Side-chain swaps in a minibinder against histidine phosphotransferase

The target was a histidine phosphotransferase from Alphaproteobacteria.

Target sequence: MIQPSNALRLKVGGGRLGAIDPAAIAKAEAALKSLSGNFTQWLNDEITKLDTARQAVRAEGPDAANMESLYLRAHDLKGLGATYGFPLITRIAGLLCRLIDDKAKRLETPMGLIDAHIDAIKAAVRDDIKTDDHPVGKILVQELESRIRELGA

Starting binder sequence: MKVKVRLRFPKTEPTKNYKEMFAILKEKLGFEAEVRELDNGEIEVVMIFESIDDAFEFGEVLEYMAKTTGIEFFKIVYEQFTNKGEVEIQ

All complexes were modelled, and the binding outcomes drawn from them are predictions rather than measurements.

With K67L, predicted binding came out about equal to that of the starting design, the initial baseline. Neither lysine nor leucine at this position in binder helix 2 kept a steady hold on the target, and the swap was dropped.

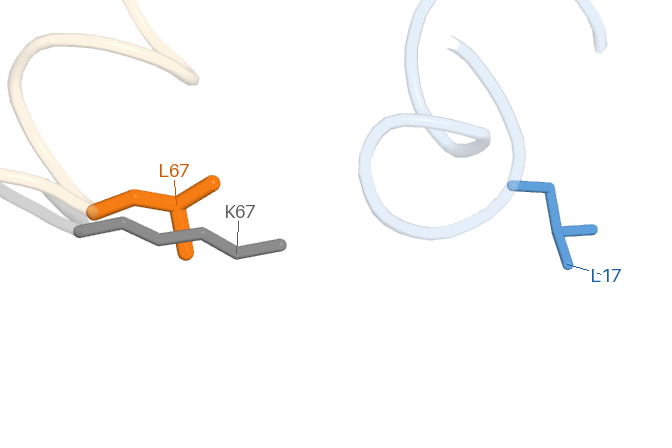
K67L near target L17, with the old side chain gray, the new one orange and the target blue. Dashes in these pictures mark polar contacts in a single prediction; the description keeps to bonds found in a majority of the models.

The predicted affinity of V61Q was severely compromised. Valine in helix 2 had rested against target A24 and A28, and the mutant could not be placed reliably. A longer, polar side chain probably fitted poorly against these small, nonpolar alanines. Valine stayed.

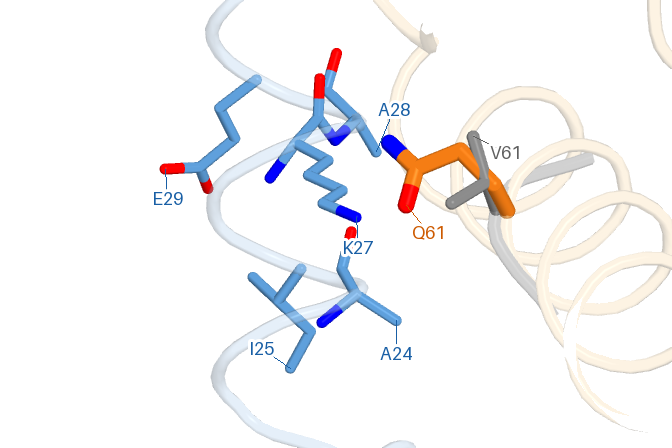
V61Q laid onto the baseline pose, with target A24, K27 and A28.

For E60Y, the computed change in binding was negligible. Glutamate in helix 2 had only grazed target I20, D21 and A24, whereas tyrosine settled against I20 and A24. Binder Y64 lost its own contact with I20, so the ring may merely have traded one contact for another. It was not kept.

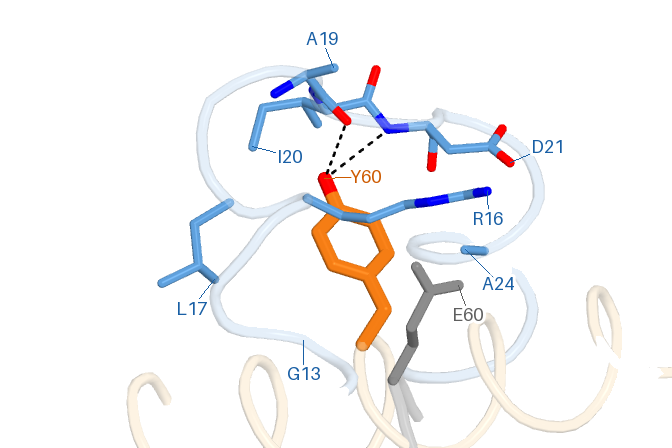
E60Y with target I20, D21 and A24.

The E57I mutant was predicted to grip the target about as tightly as the baseline and was set aside. Glutamate in helix 2 had lain against target A24 and formed a salt bridge with K27. Isoleucine only brushed A24 and the pose shifted, yet losing the bridge appeared to cost little.

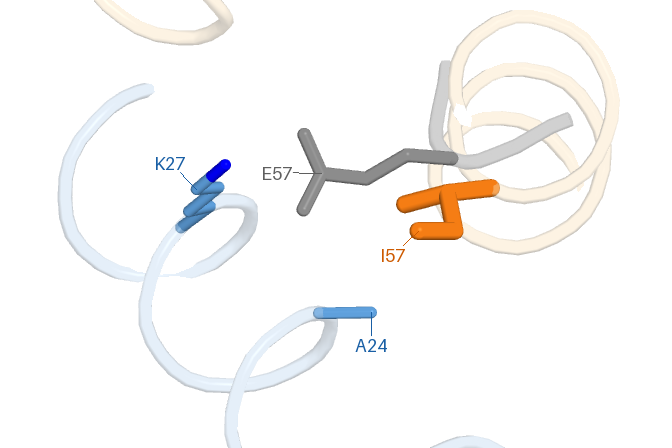
E57I with target A24 and K27.

With E63H, modelled binding stayed level with the baseline. This helix 2 glutamate had scarcely reached target G15 and I20, and histidine made no lasting contact, so there was probably little to lose. Glutamate was retained.

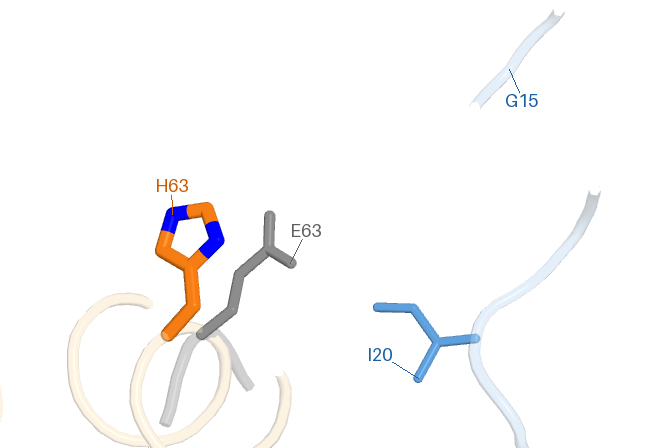
E63H with target G15 and I20.

Predicted affinity for I24L together with Y64M was compromised, and both were dropped. In helix 1, leucine kept the contact with target L35 and added N38 and W42. In helix 2, methionine still met target I25 and A28 but lost the tyrosine's packing on I20 and E29 and its hydrogen bond to E29. Losing that broad ring and its hydroxyl was a plausible cause, but binder M21 also lost target L35, and neither swap was tried alone.

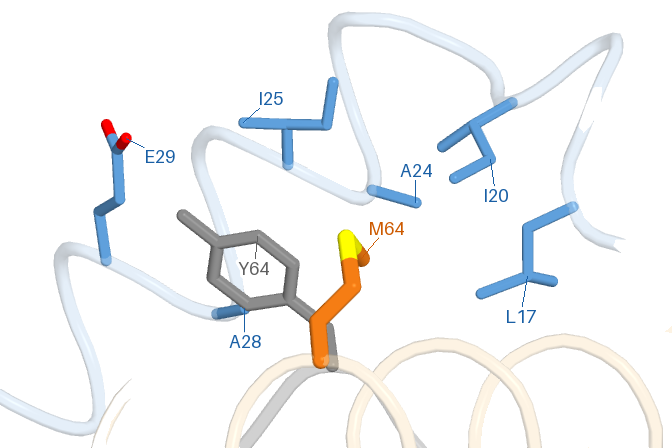
Y64M with target I20, I25, A28 and E29.

For E57A, the computed change in binding was again negligible, and the baseline stood. Alanine gave up the contacts with target A24 and K27, while binder E60 came to rest on target I20. As with isoleucine, the salt bridge appeared dispensable.

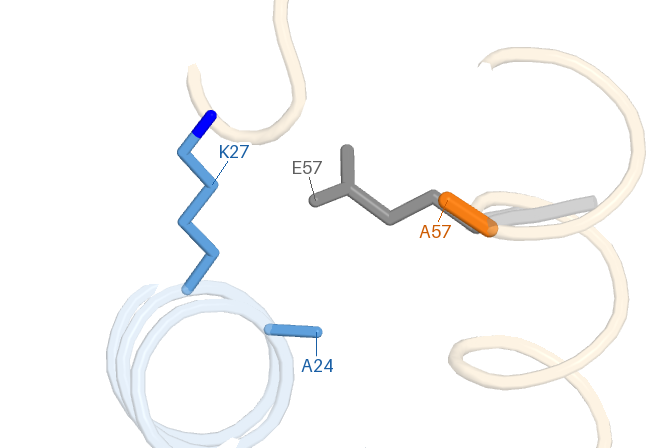
E57A with target A24 and K27.

The F74V mutant was expected to hold the target about as tightly as the baseline. Phenylalanine in helix 3 had covered target L32, L35 and F39, whereas valine only skimmed the two leucines. The contacts did not explain why this loss of hydrophobic packing was tolerated. Phenylalanine stayed.

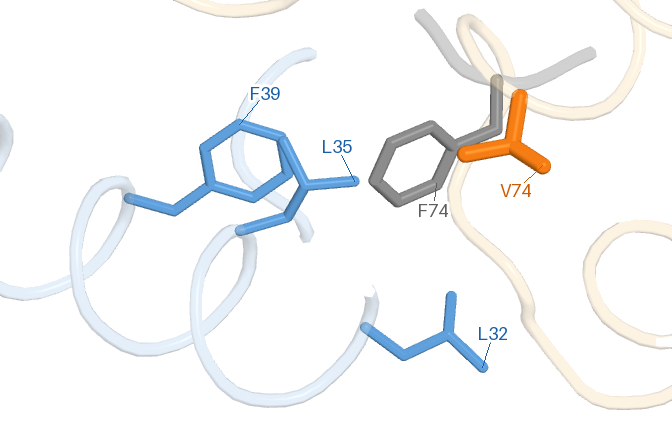
F74V with target L32, L35 and F39.

With Y78L, predicted binding came out about the same, and the swap was not kept. Tyrosine in helix 3 had made only a glancing contact with target G13 and leucine made no steady one, consistent with a peripheral position.

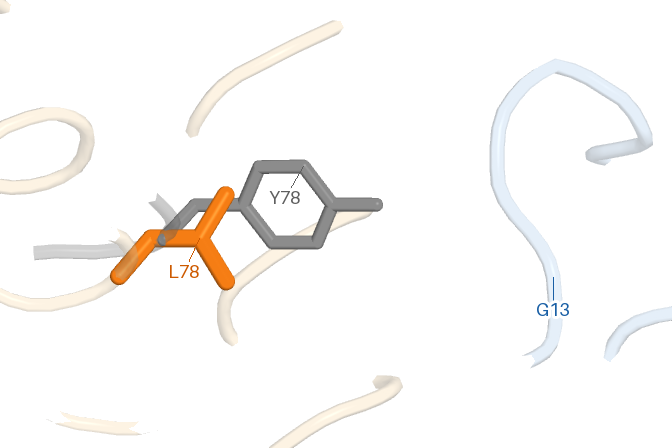
Y78L near target G13.

The predicted affinity of E60K was essentially unaltered. Lysine leaned on target I20, which glutamate had only grazed. Since neither an aromatic ring nor a reversed charge had mattered here, the position seemed permissive, and it remained glutamate.

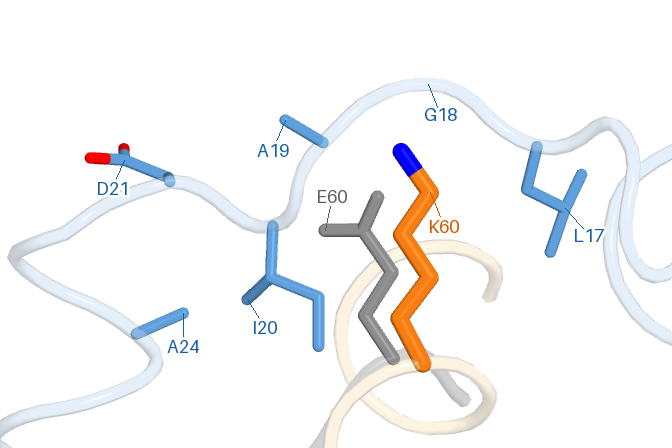
E60K with target I20, D21 and A24.

For N17E combined with V87K, the computed change in binding was a large decrease, and both were rejected. Asparagine in helix 1 had packed against target W42 and hydrogen-bonded to Y84, while valine in strand 4 had lightly touched the target's N-terminal residues. The mutant had no reliable pose. The new glutamate may have been repelled by nearby target D45, but the effects of the two swaps could not be separated.

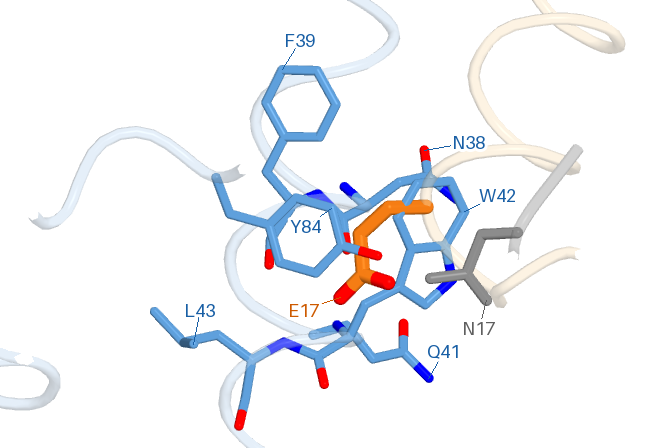
N17E laid onto the baseline pose, with target F39, W42 and Y84.

The P14R mutant was predicted to grip the target more tightly and became the baseline. Proline in helix 1 had hardly reached target T83. Arginine lay against target G79 and hydrogen-bonded to its backbone, while binder E13 gained packing on target D76 and binder M21 on target Y84. A long hydrogen-bond donor probably suited the accessible backbone of a glycine.

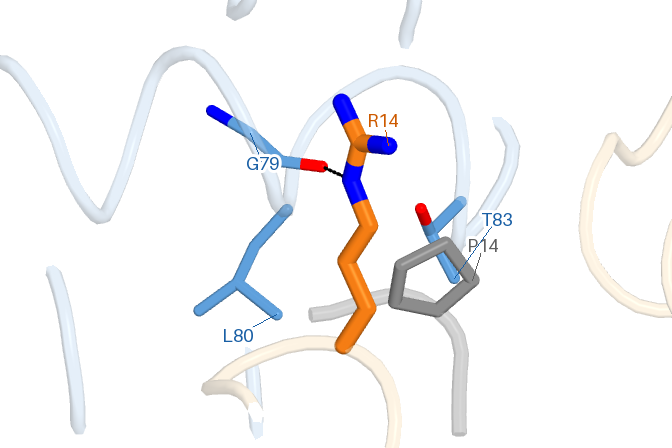
P14R with target G79, L80 and T83.

With N17R, modelled binding came out stronger than for the P14R baseline, and the swap was carried forward. Arginine kept the contact with target W42 but gave up the hydrogen bond to Y84. Its positive charge may have suited both the tryptophan ring and the acidic target D45, an inference that also fitted the poor showing of the mutant carrying glutamate here.

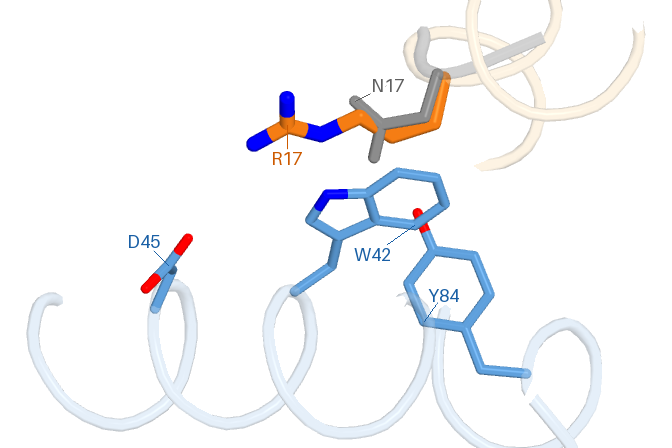
N17R with target W42, D45 and Y84.

Predicted affinity for F73N was severely compromised. Phenylalanine in helix 3 had packed against target F39 and T83, with a backbone-to-backbone hydrogen bond to T83, and the mutant could not be positioned with confidence. Asparagine could in principle make the same backbone bond, so the ring was probably needed for packing or for holding this segment in place. It was retained.

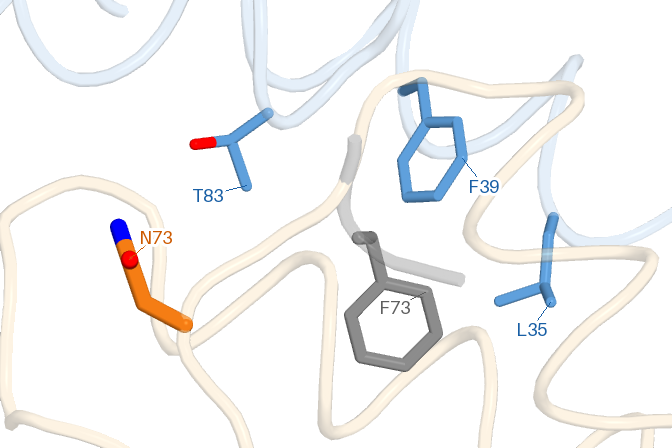
F73N laid onto the baseline pose, with target L35, F39 and T83.

For E57Q together with G70D, the computed change in binding was an increase, and both joined the baseline. Glutamine in helix 2 kept the contact with target A24 while removing a negative charge near target D21. Aspartate in a binder loop reached target P87, where glycine had made no steady contact. Either could have helped, although removing the same charge with isoleucine or alanine had brought no gain on the starting design.

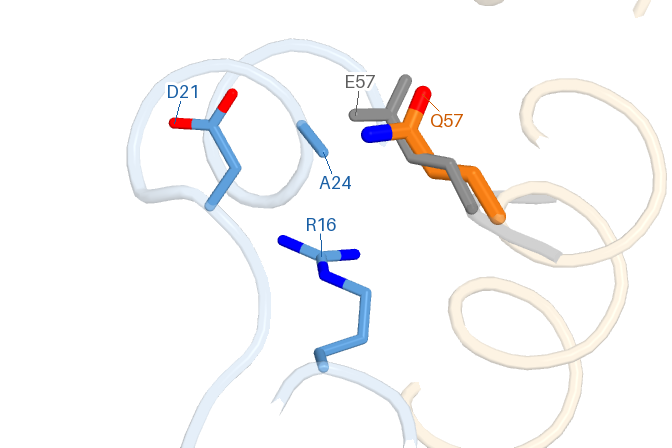
E57Q with target R16, D21 and A24.

The L29I mutant was expected to grip the target about as tightly as the baseline and was not adopted. Both isomers rested on target K27 from helix 1. Isoleucine added a backbone hydrogen bond to that residue, with no evident benefit.

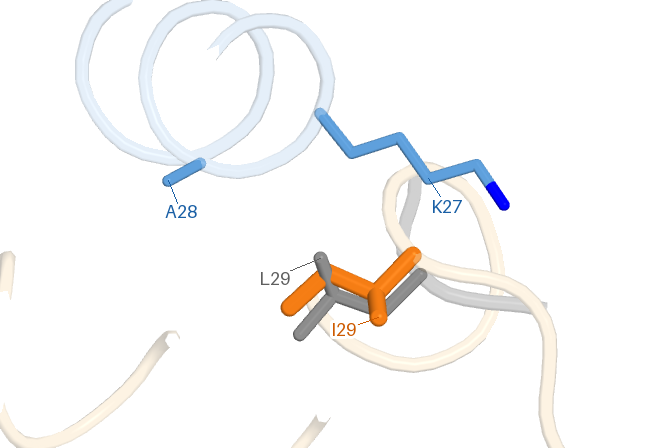
L29I with target K27 and A28.

The best design carried P14R, N17R, E57Q and G70D. Its interface was modelled with confidence, and its predicted binding was far stronger than that of the start.

Final binder sequence: MKVKVRLRFPKTERTKRYKEMFAILKEKLGFEAEVRELDNGEIEVVMIFESIDDAFQFGEVLEYMAKTTDIEFFKIVYEQFTNKGEVEIQ

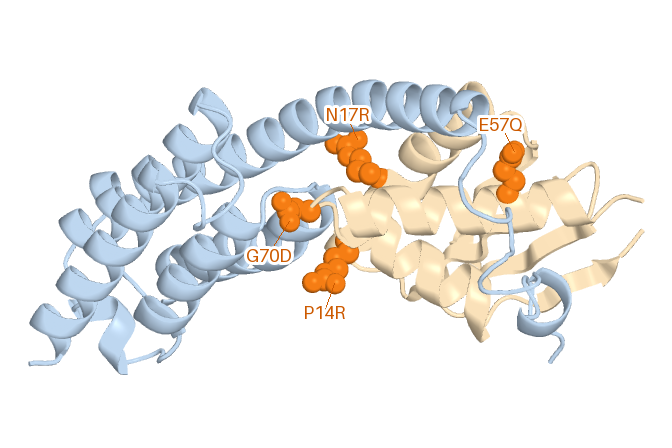
The final complex, with the target pale blue, the binder pale orange and the changed side chains as orange spheres.

The predictions favored a binder that covered the target's nonpolar surface. In the final model, binder M21 lay against target L35, F39, W42 and Y84, while binder V61, Y64 and M65 gathered around target A28. The swaps supported a compact nonpolar side chain at binder position 61, phenylalanine at 73 and, less certainly, tyrosine at 64. Arginine was favored at 14, reaching the backbone of target G79, and at 17, where the final model showed packing on target W42 and a salt bridge with D45. Glutamine at 57 and aspartate at 70 were supported only as a pair.

Binder positions 29, 60, 63, 67, 74 and 78 tolerated the swaps tried without gaining from them. The predictions argued against the I24L and Y64M pair, and most strongly against N17E with V87K and against polar amides in place of the nonpolar side chains at 61 and 73.